Q: The target is Protein C10, with the sequence MASASAQSAALSAEQAKVVLAEVIQAFSAPENAVRMDEARDNACNDMGKMLQFVLPVATQIQQEVIKAYGFSCDGEGVLKFARLVKSYEAQDPEIASLSGKLKALFLPPMTLPPHGPASGGSVAASLGLALP

The starting minibinder is DDDEEIAKILARLFNKFFRRLIKAGRDDEEAVERVVEEFLKELEKKNPKFAEYFRLFLKDEFLKRMIYQVRKELRRRRQ

The predicted pose of the binder on its target:
């Protein structure tokens, strides 16, 4: 019977999309963008340091957003949210897309080089790929 | 803080298992996947909730990035 009244931990697929979008958008808020930029600067483009400095900040941003939707602001909350999202991913392509966008904010993209040339060259052109 | 301790554990585990793959010269998906499973099992001993969260949310992307980093480092050492 508890599961029927556990609104804080059971969201519909439509509510999950709203929460995912809000978490993603929160990374663009000025205070969070600063937090992420500082963490990335401290990581010095090193994968081990990325895990040490970037991942906790990204997780904290996620925790701060999902607490408004009934998830605890701790490891249990992000775990329950991850389980919820996972439960919808196979059936809902929009949830899968949003989840992928969120994951990319946590870990560096594989296709981007770790450098930024002074002239601002295009990565796609450098790899010989057609621009979209 | 618990988040900062988990982060230090993650970094130490990553560096440990990354070095193991580099020393062995192993960059194939199966070898990296086995190492990622060992990484997750050690993380689970420290914080089972975070380990499950990582497995559900980040494992697949982490695996891809670890393969990329191992291959990049082994190629760099051969130059």
């Amino acid at each position: 019977m508890a599961s029927a009244s556990a609104q804080s931990a059971a969201l519909s697929a439509e509510q999950a999309k709203v929460v995912l979008a809000e978490v993603i958008q929160a990374f663009s808020a000025p205070e969070n963008a600063v937090r992420m930029d500082e963490a990335r600067d401290n990581a010095c483009n090193d994968m081990g340091k990325m895990l040490q400095f970037v991942l906790p900040v990204a997780t904290q941003i996620q925790q701060e957003v999902i607490k408004a939707y009934g998830f605890s602001c701790d490891g249990e909350g992000v775990l329950k949210f991850a389980r919820l999202v996972k439960s919808y991913e196979a059936q809902d392509p929009e949830i899968a897309s949003l989840s992928g966008k969120l994951k990319a904010l946590f870990l560096p993209p594989m296709t981007l080089p770790p450098h930024g040339p002074a002239s601002g060259g295009s990565v796609a052109a450098s790899l010989g790929l057609a621009l979209p | 803080d618990d988040d900062e301790e988990i982060a230090k554990i993650l970094a130490r585990l990553f560096n440990k298992f990354f070095r193991r793959l580099i020393k062995a010269g192993r960059d194939d998906e199966e070898a990296v996947e086995r190492v990622v499973e060992e990484f997750l099992k050690e993380l689970e001993k420290k914080n089972p909730k975070f380990a499950e969260y990582f497995r559900l949310f980040l494992k697949d992307e982490f695996l891809k990035r670890m393969i990329y980093q191992v291959r990049k480092e082994l190629r760099r050492r051969r130059q």

A: All structures and outcomes here are computed estimates, and none has been tested by experiment.

Q: The first step is Glu61Leu + Phe62Leu in the binder. Glu61 lies against the target's Lys103 and Leu107, and Phe62 against its Met47 and Leu51. What happens?

A: The pair is predicted to bind more weakly. Leu61 keeps both partners, but Leu62 only grazes Leu51, probably lacking the ring's reach. The starting design remains the incumbent, the best so far, on which each step builds.

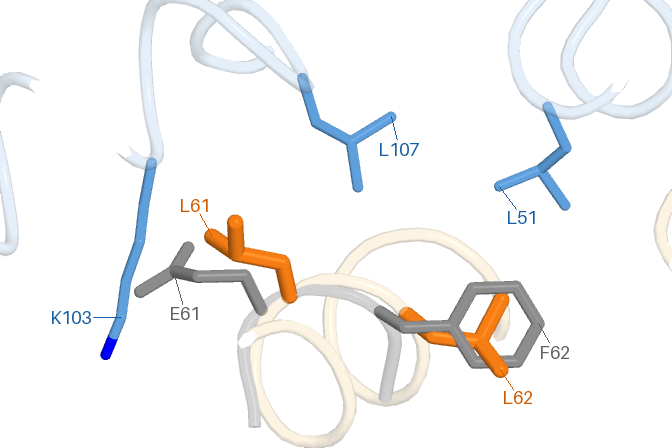
Glu61Leu + Phe62Leu near target Leu51, Lys103 and Leu107, with the old binder overlaid on the new pose, old side chains gray, new ones orange and target residues blue. Throughout, dashed lines are the polar contacts of just the one model drawn; some don't hold up in repeat predictions, and the text doesn't count them.

Q: With swaps always in the binder and contacts on the target, what about Phe54Gly + Phe57Tyr? Phe54 brushes Leu55, while Phe57 rests on Leu102, Lys103 and Phe106.

A: It scores far below the incumbent, and no reliable pose emerges. Glycine may loosen the helix, or the added hydroxyl may suit that greasy patch poorly.

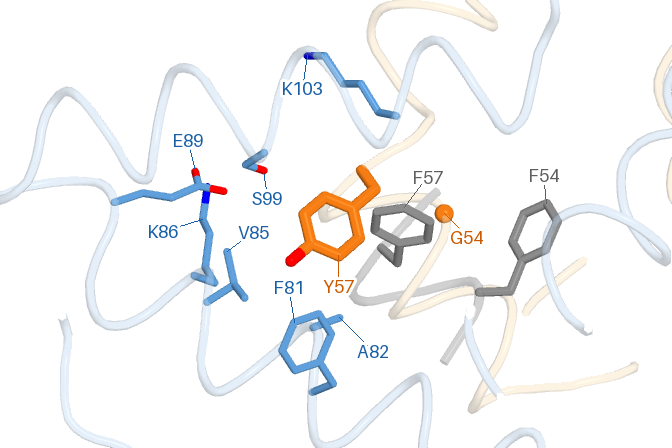
Phe54Gly + Phe57Tyr with target Ala82, Val85, Lys86 and Lys103.

Q: And Glu52Lys + Phe57His? Glu52 touches Leu79 and forms a salt bridge with Arg83; Phe57 sits as before.

A: Predicted affinity is much lower. Lys52 puts a positive charge beside Arg83, and the more polar His57 loses Lys103. Both could hurt.

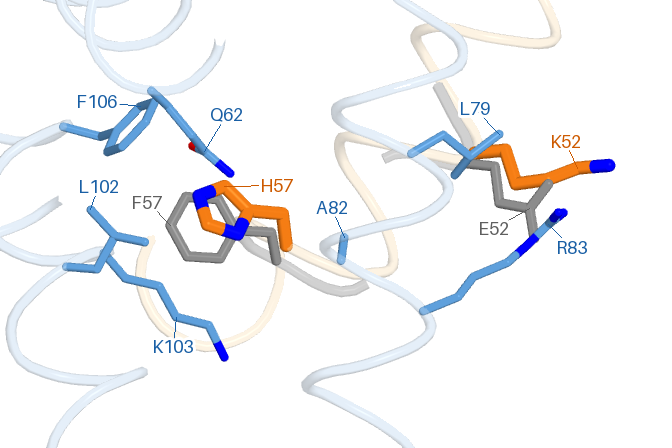
Glu52Lys + Phe57His with target Arg83, Leu102, Lys103 and Phe106.

Q: Next is Lys49Tyr + Phe50Leu. Lys49 meets Leu79 and pairs with Glu76; Phe50 skims Leu55.

A: This comes out far behind in the prediction. Tyr49 adds Gly75 but cannot form the salt bridge, Leu50 has no lasting contact, and binder Leu58 leaves Leu55. Looser packing around Leu55 may contribute.

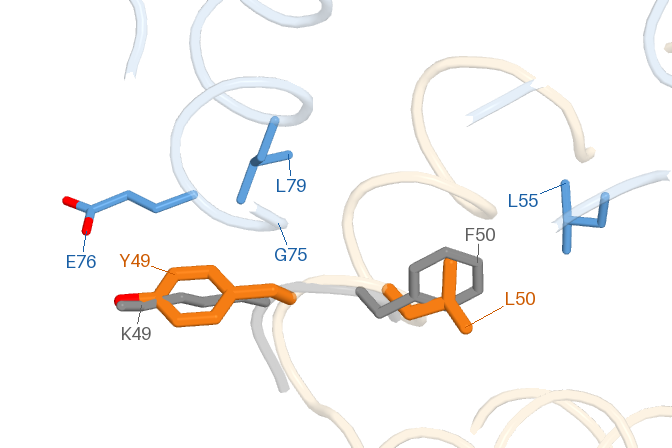
Lys49Tyr + Phe50Leu with target Leu55, Gly75, Glu76 and Leu79.

Q: How does Phe14Tyr + Leu56Ile fare? Phe14 covers Met47, Gly48 and Leu51; Leu56 touches Ala82 and Arg83.

A: It is predicted to bind more tightly and becomes the incumbent. Tyr14 keeps the same partners, while Ile56 trades Arg83 for Lys86. A subtly better fit is plausible, but neither swap can be credited alone.

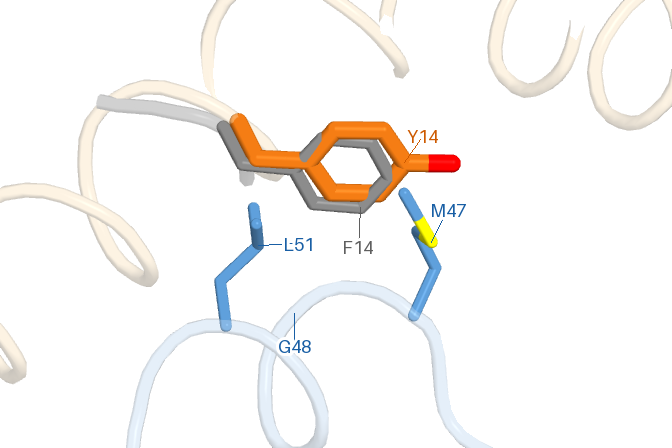
Phe14Tyr with target Met47, Gly48 and Leu51.

Q: Then Phe54Tyr + Gln69Glu? Phe54 only brushes Leu55, and Gln69 now has no regular partner.

A: The pair scores above the incumbent and replaces it. Tyr54 settles onto Leu55 and Glu69 onto Met47. That packing seems to outweigh contacts lost between binder Phe62 and Leu51, and binder Arg65 and Leu107.

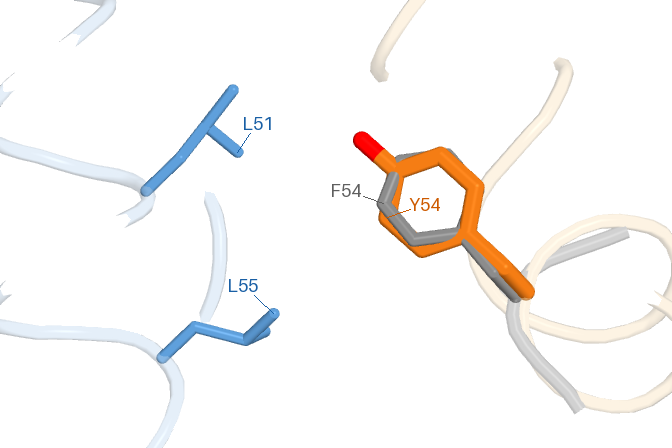
Phe54Tyr with target Leu51 and Leu55.

Q: What about Glu4Ser + Ile56Val + Leu58Phe + Arg65Met? Glu4 is free, Ile56 meets Ala82 and Lys86, and Leu58 meets Leu55, Phe106 and Leu107. Arg65 touches Met47 and hydrogen-bonds to Pro108's backbone.

A: These swaps are predicted to destabilize the complex greatly. Ser4 stays free, Val56 adds Arg83 and Phe58 keeps its partners. Met65 shifts to Leu107 and Met110 without the hydrogen bond. That loss, or crowding by Phe58, could be responsible.

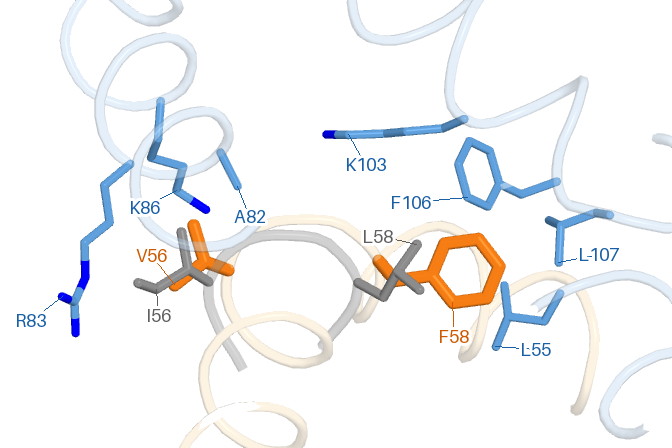
Ile56Val + Leu58Phe with target Leu55, Ala82, Lys86 and Phe106.

Q: And Lys46Glu + Lys64Arg? Lys46 makes no lasting target contact, and Lys64 lies on Met110.

A: The prediction is about level, so the incumbent stays. Glu46 remains off the interface and Arg64 only grazes Met110, Val123 and Ser126, suggesting that both positions are peripheral.

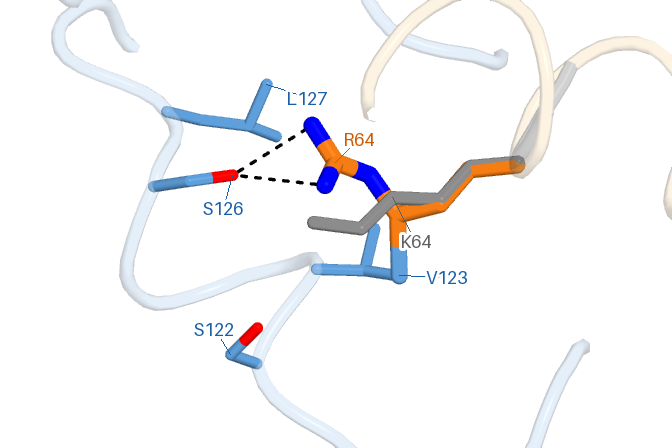
Lys64Arg near target Val123 and Ser126, with the old binder overlaid on the new pose.

Q: Next comes Glu4Asp + Leu10Glu + Asn15Asp + Leu58Val. Glu4 is free, Leu10 touches Leu51, Asn15 skims Gly48, and Leu58 bridges Leu55, Phe106 and Leu107.

A: Predicted affinity is lower. Asp4 stays free, Glu10 brings charge against oily Leu51, Asp15 approaches the like-charged Asp46, and the shorter Val58 retains only Leu55. Any of the last three could be costly.

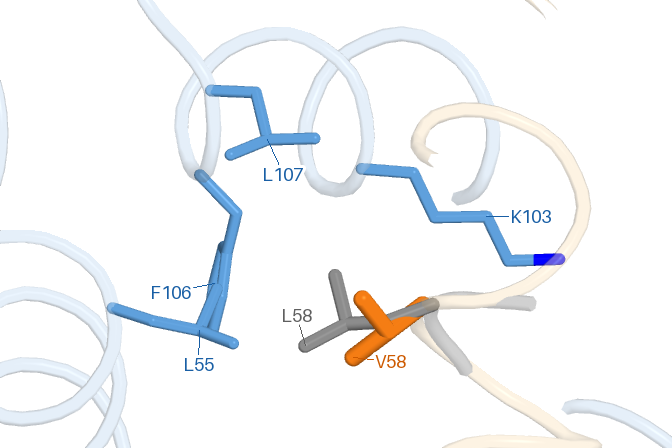
Leu58Val with target Leu55, Phe106 and Leu107.

Q: What of Glu4Met + Phe57Leu + Glu61Ile + Phe62Val? Glu4 is free, Phe57 meets Leu102, Lys103 and Phe106, Glu61 meets Lys103 and Leu107, and Phe62 meets Met47.

A: It scores far below the incumbent. Met4 gains Pro56 and Ile61 keeps its partners, but Leu57 loses Leu102 and Val62 scarcely reaches Met47. Shrinking both rings probably leaves gaps.

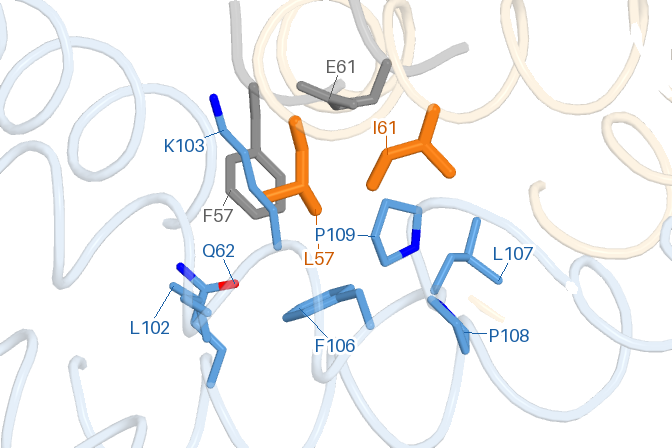
Phe57Leu + Glu61Ile with target Leu102, Lys103, Phe106 and Leu107.

Q: And Asp3Pro + Phe50Trp? Asp3 grazes Pro56 and Gln63, and Phe50 grazes Leu55.

A: Predicted affinity is essentially unchanged, and neither swap is kept. Pro3 meets Pro56, Thr59 and Gln60, while Trp50 reaches Thr59, Asp74, Gly75 and Val78. Losses elsewhere, including binder Glu52's salt bridge, may cancel the gains.

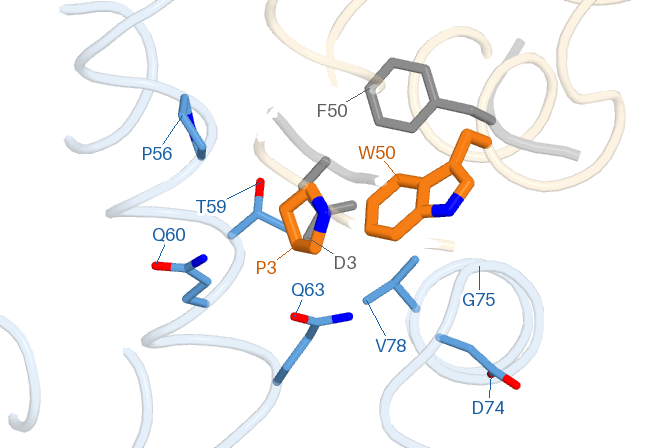
Asp3Pro + Phe50Trp with target Pro56, Thr59, Gln60 and Val78.

Q: How about Leu10Met + Lys41Arg + Lys49Thr + Phe50Trp? Leu10 touches Leu51, Lys41 is free, Lys49 meets Leu79 and pairs with Glu76, and Phe50 grazes Leu55.

A: This comes out ahead in the prediction and becomes the incumbent. Met10 skims Leu51 and Leu55, and Arg41 stays free. Thr49 fits against Gly75, Glu76 and Leu79, Trp50 covers Thr59, Gly75 and Val78, and binder Asp3 hydrogen-bonds to Gln60. Tryptophan brought no net gain with Asp3Pro, so its company probably matters. The Glu76 salt bridge appears dispensable.

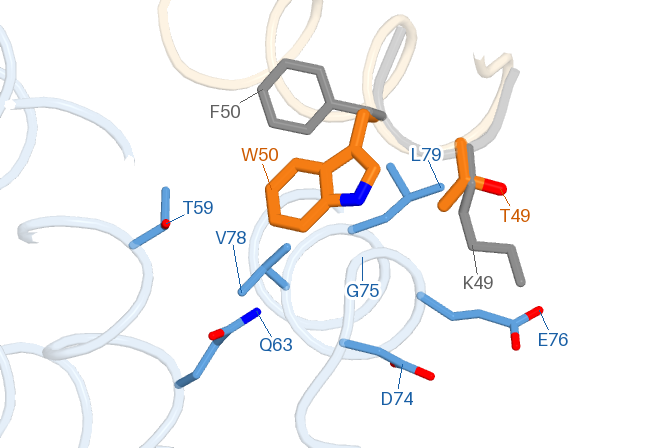
Lys49Thr + Phe50Trp with target Thr59, Gly75, Glu76, Val78 and Leu79.

Q: Then Lys8Arg + Phe57Met? Lys8 touches Gln52, and Phe57 still rests on Leu102, Lys103 and Phe106.

A: It scores about even, leaving the incumbent in place. Both new residues keep their partners. Flexible, nonpolar methionine apparently can stand in for the ring.

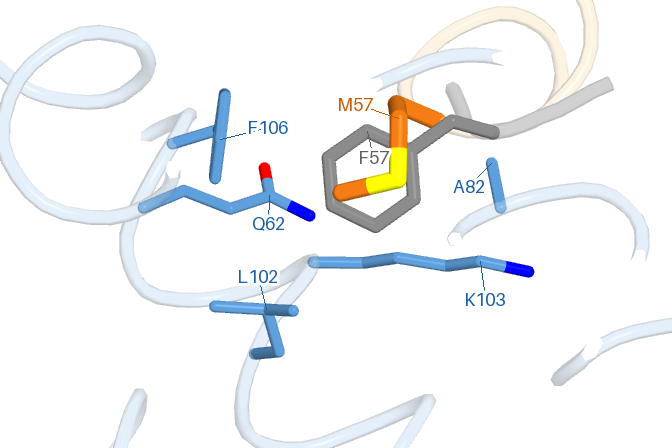
Phe57Met with target Leu102, Lys103 and Phe106.

Q: And Glu4Ala + Lys72Arg, where neither old residue has a steady partner?

A: Predicted binding hardly moves, so the incumbent stays. Ala4 merely brushes Pro56 and Arg72 remains free, probably too little contact to matter.

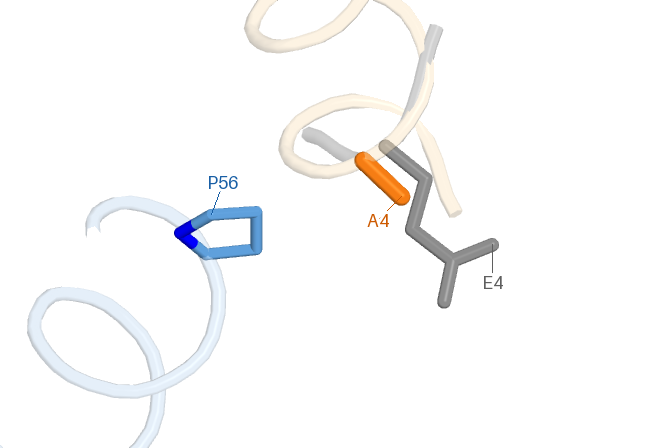
Glu4Ala with target Pro56.

Q: What about Tyr54Ala + Lys64Arg? Tyr54 lies on Leu55, and Lys64 is now free.

A: The pair is predicted to bind much more weakly. Ala54 loses Leu55, while Arg64 grazes Met110. Since Lys64Arg was part of a neutral step earlier, the missing ring is the likelier cause.

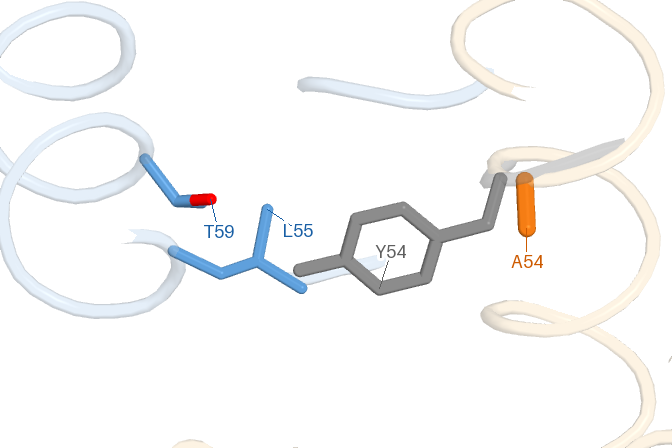
Tyr54Ala with target Leu55 and Thr59.

Q: Next is Ala7Leu + Glu61Lys. Ala7 sits against Gln52 and Pro56, and Glu61 against Lys103 and Leu107.

A: Predicted affinity is far lower. Leu7 keeps only Pro56, and its bulk may push the binder away. Lys61 keeps both partners but may be repelled by Lys103. The binder's polar links to Gln60 and Arg83 also vanish.

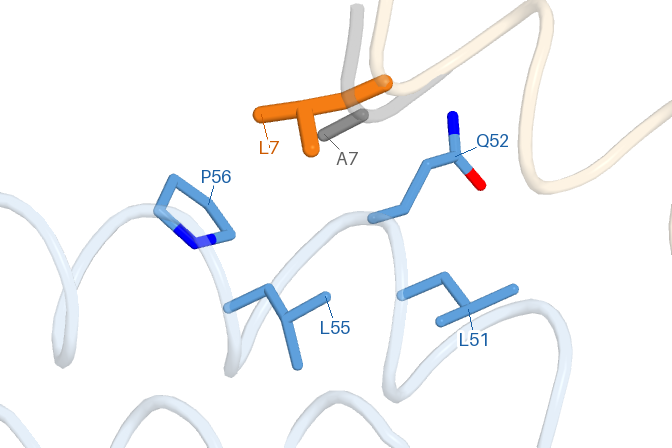
Ala7Leu with target Leu51, Gln52, Leu55 and Pro56.

Q: And Tyr14Phe + Tyr53Phe + Ile56Leu + Glu69Asn? Tyr14 covers Met47, Gly48 and Leu51. Tyr53 meets Thr59, Val78, Leu79 and Ala82 and hydrogen-bonds to Gln62. Ile56 meets Ala82, Arg83 and Lys86, and Glu69 meets Met47.

A: This comes out far behind in the prediction. Phe14, Phe53 and Leu56 keep their packing, but the Gln62 bond and binder Glu52's salt bridge disappear, and Asn69 hardly reaches Met47. The lost polar links may matter, though the step also undoes an earlier favorable pair.

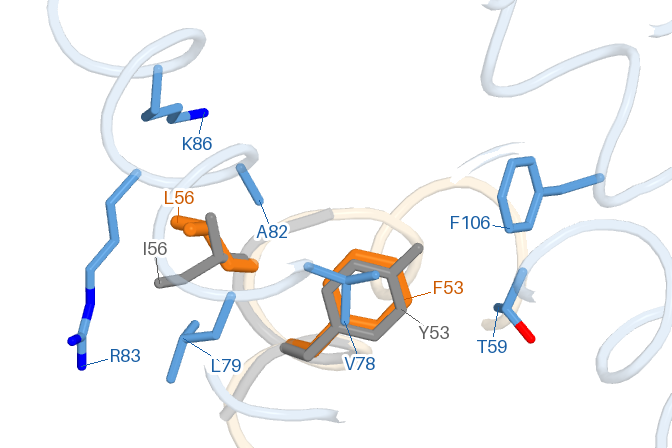
Tyr53Phe + Ile56Leu with target Val78, Leu79, Ala82 and Lys86.

Q: What about Tyr14Phe + Thr49Leu + Tyr54Ser + Ile56Trp? Tyr14 and Ile56 sit as just described, Thr49 meets Gly75, Glu76 and Leu79, and Tyr54 meets Leu55.

A: The swaps are predicted to destabilize the complex greatly. Phe14 loses Gly48, Leu49 keeps only Leu79, Ser54 loses Leu55, and Trp56 trades Arg83 for Val85. Binder Trp50 also leaves Gly75 and Val78. Lost packing is the likely cause, with no single swap isolated.

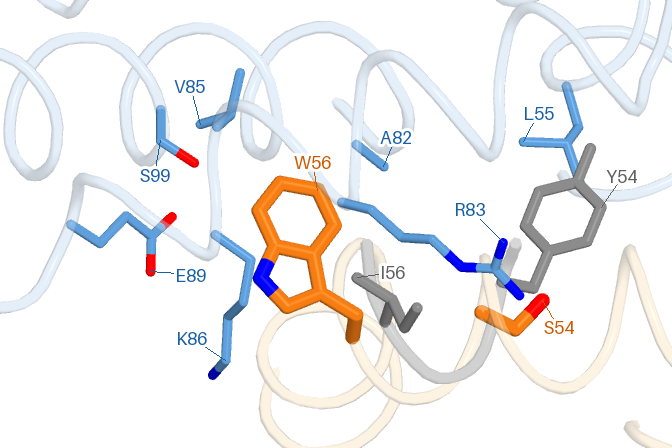
Tyr54Ser + Ile56Trp with target Leu55, Ala82, Val85 and Lys86.

Q: Which design is best overall?

A: The incumbent carrying Leu10Met + Phe14Tyr + Lys41Arg + Lys49Thr + Phe50Trp + Phe54Tyr + Leu56Ile + Gln69Glu scores far above the start, with a confidently predicted interface.

Its sequence is DDDEEIAKIMARLYNKFFRRLIKAGRDDEEAVERVVEEFLRELEKKNPTWAEYYRIFLKDEFLKRMIYEVRKELRRRRQ

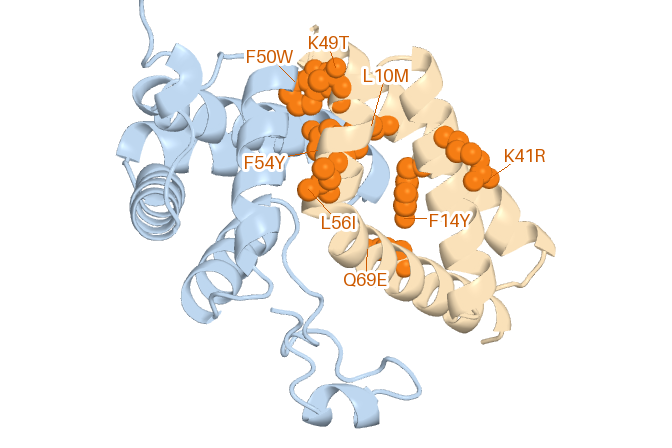
The whole final complex, target pale blue and binder pale orange, with side chains that differ from the start as orange spheres.

Q: What does this target want from a binder?

A: The predictions favor broad nonpolar packing, mostly from the binder's third helix. That means a ring at 54 on Leu55, phenylalanine or methionine at 57 against Leu102 and Phe106, Leu58 between Leu55 and Leu107, and Phe62 by Met47. Tyr53 both packs and bonds to Gln62, and Glu52 pairs with Arg83. The first helix adds small Ala7 against Pro56 and Tyr14 over Met47 and Leu51. Thr49, Trp50, Ile56 and Glu69 are favored within their combinations.

The predictions argue against small residues at 54, 58 or 62, polar rings at 57, bulk at 7, and like charges facing the target's Asp46, Arg83 or Lys103. Since every step combines swaps, these preferences remain inferences.